The binder covered a surface of TsaE, a tRNA threonylcarbamoyladenosine biosynthesis protein from Burkholderiales, where strands, helices and loops brought aromatic and aliphatic side chains together with several acidic ones. All structures and binding outcomes described here were computed, and none was measured.

Target sequence: MSDSLSLTLPDEAATAAFAQRLGAVLQPGMVVFLHGDLGAGKSTLVRALLRSLGVTGAIKSPTYTLVEPYVISGIYFYHFDFYRFVDPDEWLDAGFDEYLNGSAVALIEWPERAGELLPRPDLELSLSWPVDATSTGRVLTLSASTATGKKCLDQIAPTR

Starting minibinder, 63 residues: SEREMLRRARERIRKAAKTPEERRRFAELDERLRRSSEEDIPYMVVAYFEFNVEVLRAARRRR

Computed backbone of the complex, before any changes:
């Protein structure tokens, strides 16, 4: 089993193709962290992922809400963005931990802003710019720290 | 299960809602739940959760 993988995504079409491969391997109950600075493409990746899984309606960033739910073929997805996160006590008292202990998939942007609220993820995806990048290129690094995540990472590996 | 998650989310906000306005809004969410289907469970979970966070923030400001 592989613990990490690095890919170059030269354009948005490559991001969409990767999102389709990721969508094919995600399993109920997985926790996925998305890292990257503003403009790195995290929300673009999330939208592409949800589209690949069959979401046809509006895909809204959780900018004004705390979480956006999706139902896809009987599987629940919860999309969080912790960019504006301030106070964990209210979230814990309201039962936030249950989103991460069930059979739903959690997609979490800006996990580093959440402090100790979040458990260890199954997968971490990091978007950054290549050293010699043009304005369109990105480097995607994937890492896994659970058995479930490692299985998914092995299945994501490029095929011919 | 998501049904149990829903029951717990509802119970948390039921306990937290204190003011007449908060209790009225809780009753409105309960009416929405009665009209909902299995597909709506995660949306109802989120609705109860988000309202609860709002109520807890308001309660802390009053202290």
């Amino acid at each position: 089993m592989s613990d990490s993988l690095s890919l170059t995504l030269p354009d948005e079409a490559a991001t969409a193709a990767f999102a389709q491969r990721l969508g094919a391997v995600l399993q109920p109950g997985m926790v996925v962290f998305l890292h990257g600075d503003l403009g790195a493409g995290k929300s673009t990746l999330v939208r592409a992922l949800l589209r690949s899984l069959g979401v046809t309606g509006a895909i809204k960033s959780p900018t004004y809400t705390l979480v956006e739910p999706y139902v896809i073929s009987g599987i629940y997805f919860y999309h969080f963005d912790f960019y504006r996160f301030v106070d964990p006590d209210e979230w814990l008292d309201a039962g936030f931990d249950e989103y991460l202990n069930g059979s739903a998939v959690a997609l979490i942007e800006w996990p580093e802003r959440a402090g100790e609220l979040l458990p260890r993820p199954d997968l971490e995806l990091s978007l950054s710019w290549p050293v010699d990048a043009t304005s369109t290129g990105r480097v995607l690094t994937l890492s896994a720290s659970t058995a479930t995540g490692k299985k998914c990472l092995d299945q994501i590996a490029p095929t011919r | 299960s998501e049904r149990e998650m829903l029951r717990r989310a509802r119970e948390r906000i039921r306990k937290a809602a204190k003011t007449p306005e908060e209790r009225r809004r809780f009753a409105e969410l309960d009416e929405r739940l009665r009209r909902s289907s299995e597909e709506d469970i995660p949306y109802m979970v989120v609705a109860y959760f988000e309202f609860n966070v709002e109520v807890l923030r308001a309660a802390r400001r009053r202290r």

Binder helix 3 initially ran from P42, against target Y76 and Y78, through F49, among target W91, F96 and Y99, to R57 and R60 beside target E90. From helix 1, R8 and R12 formed salt bridges with target E98. Each new design was made from the current lead and compared with it.

Introducing A9F/Y43R improved predicted binding, and this design became the current lead. In helix 1, A9 had made no lasting contact, whereas F9 reached target G95 and E98. In helix 3, R43 kept the tyrosine's contact with target P69 and added a salt bridge to target E68. Both added packing and complementary charge could have helped, but their contributions were not separated.

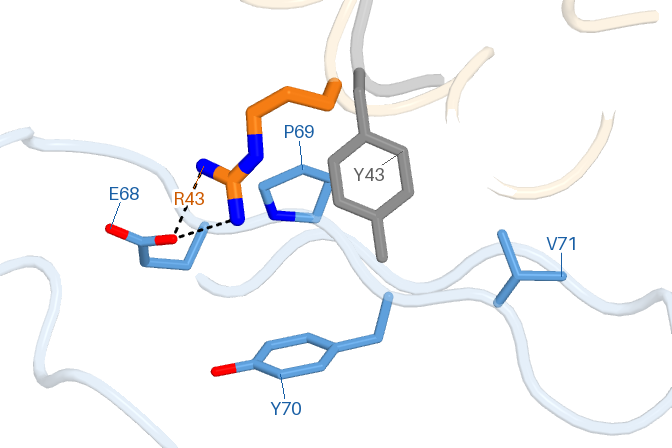
Y43R near target E68 and P69, with the old side chain gray, the new one orange and target residues blue. Only one of the repeated predictions is pictured each time, with dashes for its possible hydrogen bonds; only those that persist from model to model count as bonds in the text.

V46R/E50M greatly weakened predicted binding. Binder V46 had rested on target strand residues V67, P69 and Y78, while E50 only grazed target T65 and V67. The design could not be placed reliably, perhaps because a long, charged arginine suited the valine's nonpolar surroundings poorly.

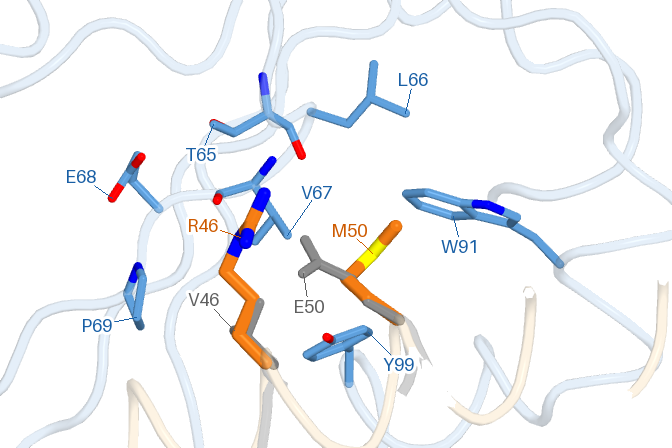
V46R/E50M overlaid on the lead's pose, near target T65, V67 and P69.

P20D/F49I was expected to weaken binding severely. Binder position 20, in helix 2, had no persistent target contact in either form. F49 had touched target W91, A94, F96 and Y99, of which the smaller isoleucine retained only F96. Reduced packing was one possible cause, and an effect of P20D on the binder's fold was another.

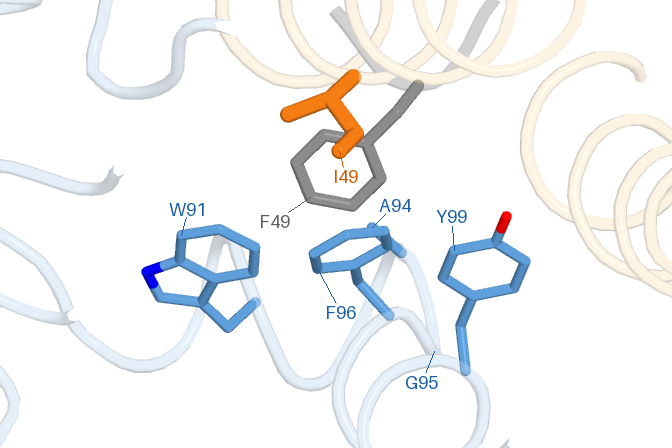
F49I beside target W91, A94, F96 and Y99.

With R43M/F49V, modelled binding became much looser, and no dependable complex emerged. Methionine could not reproduce the salt bridge from R43 to target E68, and valine offered the target's aromatic cluster much less surface than F49. Either loss may have mattered.

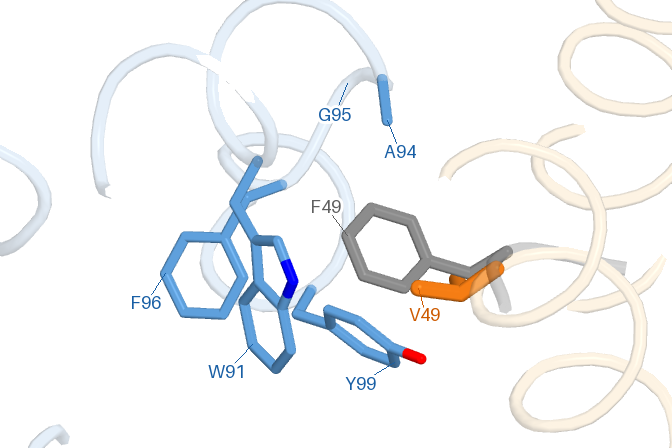
F49V overlaid on the lead's pose, near target W91, F96 and Y99.

Evaluation of F49I/N52L suggested better predicted binding, and both mutations were carried forward. I49 lay against target W91 and F96, giving up the phenylalanine's contacts with A94 and Y99. One helical turn away, L52 lost the asparagine's hydrogen bond to the backbone of target A94 but still covered that residue. Since F49I had fared badly alongside P20D, its effect may have depended on context, with leucine plausibly completing a nonpolar face over the target alanine.

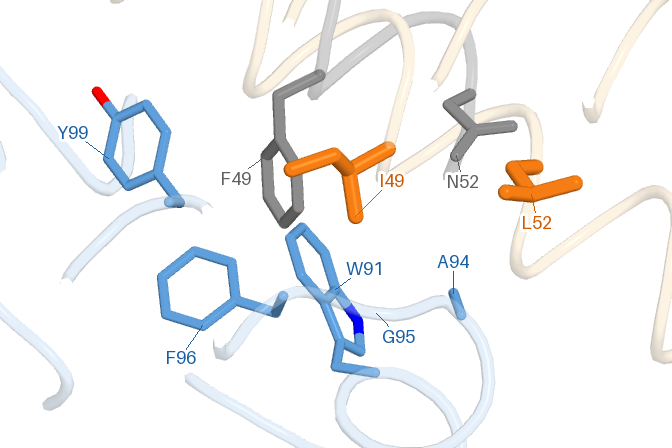
F49I/N52L beside target W91, A94 and F96.

The design carrying E38D/E50I fell far short of the current lead in predicted binding. In helix 3, E38 had hydrogen-bonded through its backbone to target Y76, and E50 had lain against target W91. Aspartate could in principle preserve a backbone bond, but the new placement was too uncertain to attribute the loss to either mutation.

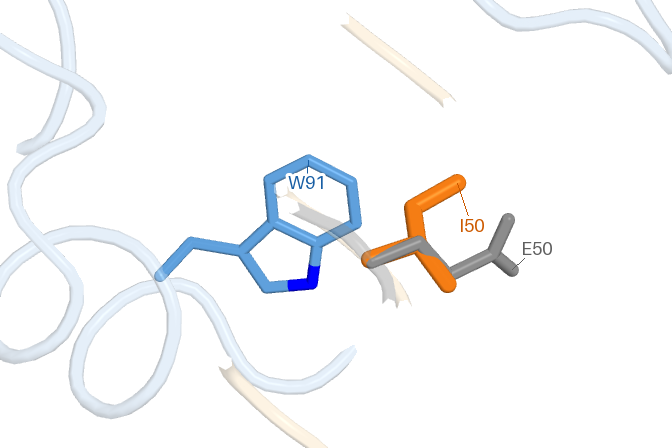
E50I overlaid on the lead's pose, beside target W91.

Introducing F9A/L52N, which restored two starting residues, brought a steep decline in computed binding. The binder shifted, and A9 scarcely reached target E98, where F9 had covered both G95 and E98. N52 recovered its hydrogen bond to the backbone of target A94, but this apparently could not compensate for removing two large nonpolar side chains.

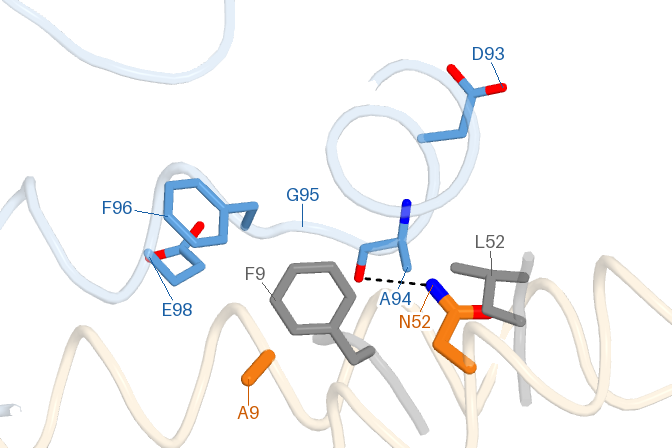
F9A/L52N near target A94, G95 and E98.

F9I/V46A sharply weakened predicted binding and left the binder without a convincing placement. The mutations removed the ring over target G95 and E98 and shortened a valine that now touched target V67, W91 and Y99. Packing was probably thinned on both contacting helices at once.

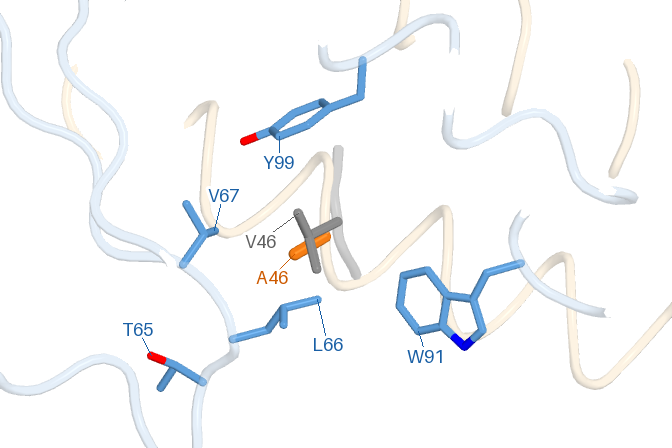
V46A overlaid on the lead's pose, near target V67, W91 and Y99.

M5H/F9S was expected to weaken binding substantially. In helix 1, H5 kept the methionine's contact with target Y99 and added packing against target E98 and a hydrogen bond to its backbone. S9, however, lost the phenylalanine's contacts, and binder R12 lost its salt bridge to E98. The result again suggested a need for bulk at position 9, although F9 was never replaced alone.

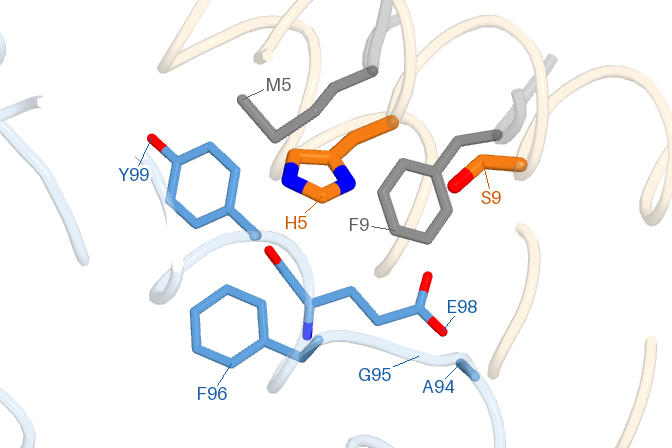
M5H/F9S beside target G95, E98 and Y99.

When R8M/R12A was introduced, modelled binding was far looser, with no trustworthy pose. Both arginines had paired with target E98, and R12 had also hydrogen-bonded to the backbone of target A94. The neutral replacements presumably deprived helix 1 of its electrostatic hold on this acidic patch.

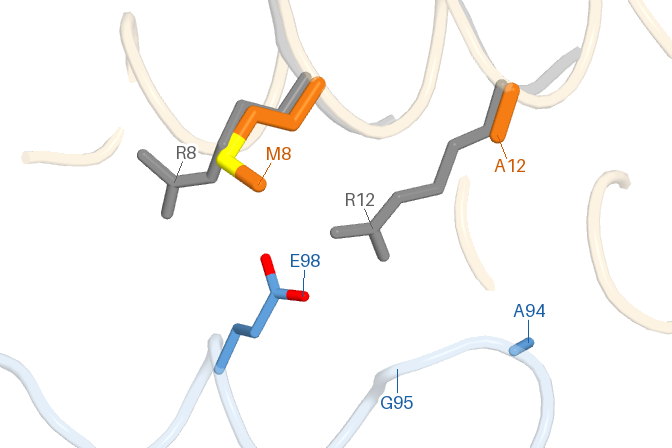
R8M/R12A overlaid on the lead's pose, near target A94 and E98.

Calculations on E38R/L56I suggested poorer binding, though the loss was less severe. R38 only brushed target Y76, where E38 had made a backbone hydrogen bond, while I56 kept the leucine's contact with target A94. Binder R60 gained a salt bridge to target D93, but F9 lost contact with target E98. The new charge pair seemingly did not offset the losses.

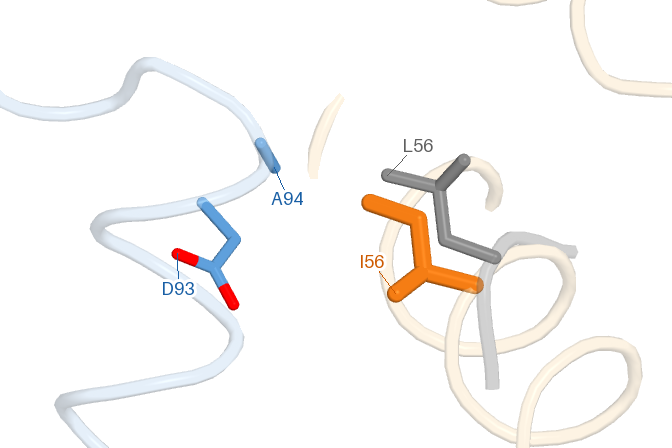
L56I beside target D93 and A94.

E2M strengthened predicted binding and was incorporated into the current lead. Near the start of helix 1, E2 had touched target Y76 and hydrogen-bonded to target Y78. Methionine instead settled against target Y78 and Y99, and binder M5 regained contact with target E98. This isolated mutation suggested that the tyrosine rings were better served by a flexible nonpolar chain than by a carboxylate, which is costly to withdraw from water.

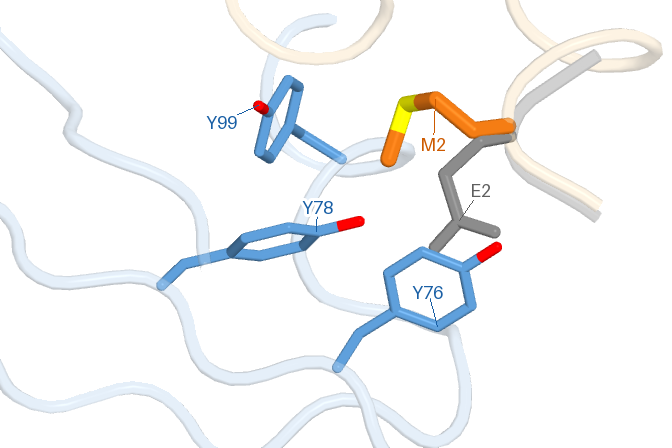
E2M among target Y76, Y78 and Y99.

R12A/E50D was expected to reduce binding greatly, and its pose was unresolved. Alanine could make neither of the arginine's bonds to target A94 and E98, while aspartate shortened the side chain that had reached target W91. A second loss involving R12A pointed toward that arginine without excluding an effect of E50D.

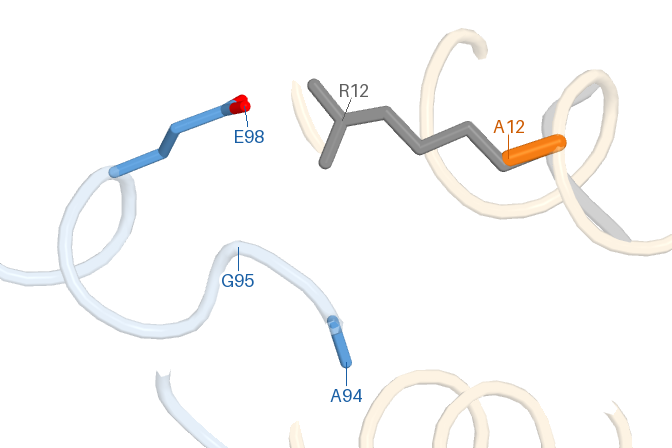
R12A overlaid on the lead's pose, near target A94, G95 and E98.

With P42L, computed binding became much looser. Early in helix 3, P42 had fitted against target P69 and Y78, its backbone hydrogen-bonded to target Y99. No reliable contacts could be assigned to leucine. Proline's compact, rigid ring may have suited this site or helped shape the beginning of the helix.

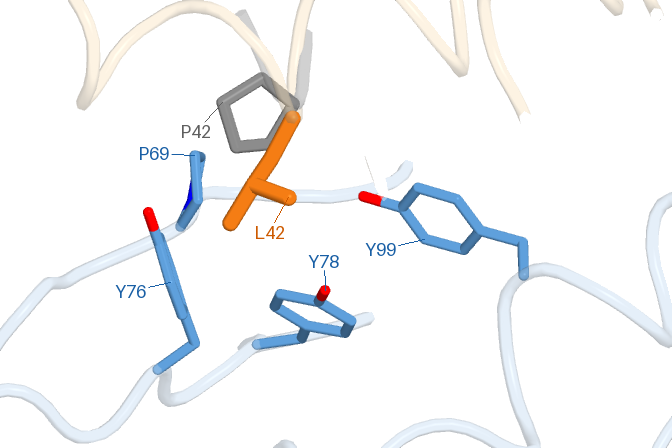
P42L near target P69, Y76, Y78 and Y99.

Modelling of D30E/P42L suggested much poorer binding. Binder position 30, in helix 2, made no stable target contact before or after. Here L42 retained the proline's contacts and added target Y76, while binder M2 lost target Y99. Extra contact from leucine thus appeared to be no substitute for proline's geometry.

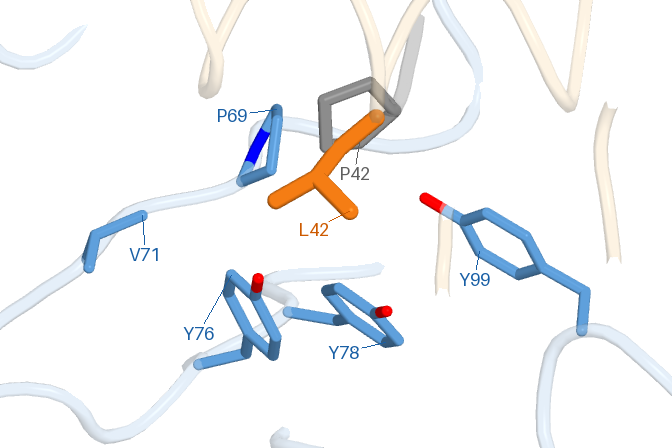
P42L beside target P69, V71, Y76 and Y78.

The design carrying I13A underperformed the current lead by a wide margin in predicted binding. Neither residue at this helix 1 position steadily touched the target. Elsewhere, binder M2 lost target Y99 and binder R57 gained packing against target E90. These contacts hardly explained so large a loss; isoleucine may have supported the binder's own fold.

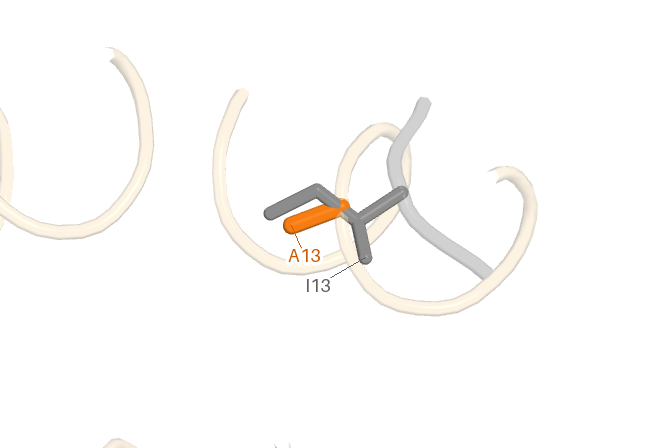
I13A, with no target residue close enough to be drawn.

Introducing V53F produced a large decline in predicted binding. In helix 3, V53 had sat against target E90 and W91. No credible pose was obtained with phenylalanine, suggesting that its ring exceeded the space available there.

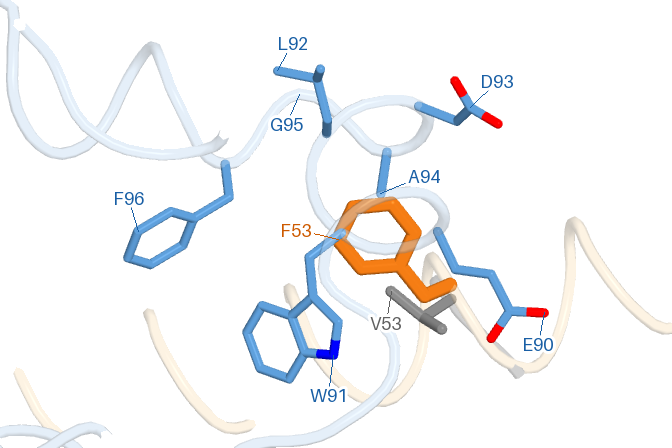
V53F overlaid on the lead's pose, near target E90, W91 and A94.

E22D/P42L greatly weakened modelled binding. Neither acidic residue at position 22, in helix 2, engaged the target consistently. L42 preserved the proline's contacts with target P69, Y78 and Y99, but binder M2 again lost Y99. Given its effect alone, P42L was the likely cause, although the local contacts did not show why.

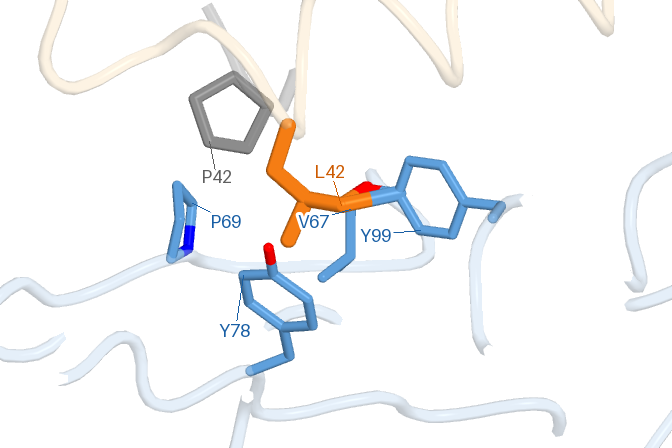
P42L beside target V67, P69, Y78 and Y99.

R12H/R60I was expected to weaken binding severely, and the binder's position could not be established. R12 had bonded to target A94 and E98, and R60, late in helix 3, had paired with target E90. Histidine is shorter than arginine and mostly neutral, and isoleucine is uncharged, so both acidic sites probably lost a partner.

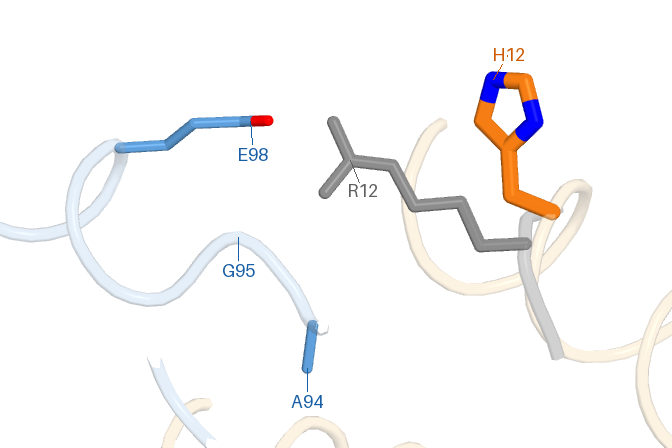
R12H overlaid on the lead's pose, near target A94, G95 and E98.

The best design overall carried E2M/A9F/Y43R/F49I/N52L. It was predicted to bind far better than the starting minibinder, through a confidently modelled interface.

Final sequence: SMREMLRRFRERIRKAAKTPEERRRFAELDERLRRSSEEDIPRMVVAYIEFLVEVLRAARRRR

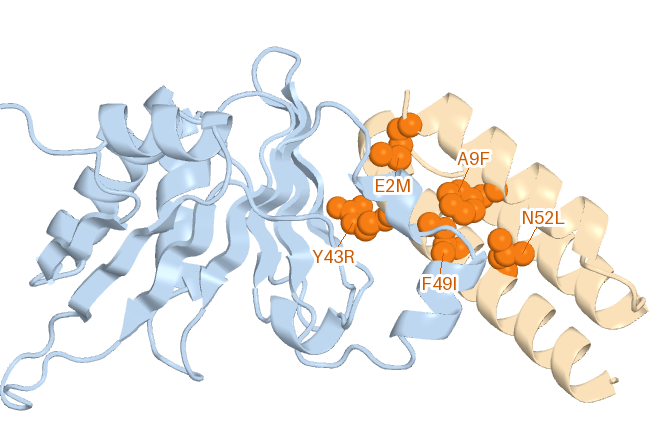
The final complex, with the target pale blue, the binder pale orange and side chains that differ from the start as orange spheres.

The predictions favored a closely fitted nonpolar face on binder helix 3: proline at 42 against target P69 and Y78, valines at 45, 46 and 53 and isoleucine at 49 around target W91, F96 and Y99, and leucines at 52 and 56 over target A94. On helix 1, they favored methionine at 2 against the target tyrosines and phenylalanine at 9 over target G95, where the absence of a side chain plausibly left room for a ring. Around this core, binder arginines met the target's acids, with R8 and R12 at E98, R43 at E68, R57 at D87 and E90, and R60 at E90.

Single mutations gave the clearest predicted preferences, which were to keep M2 and I13 and to avoid leucine at 42 or phenylalanine at 53. Paired mutations argued, less decisively, against shrinking F9, making V46 smaller or charged, replacing E50, or removing the arginines that faced the target's acidic residues.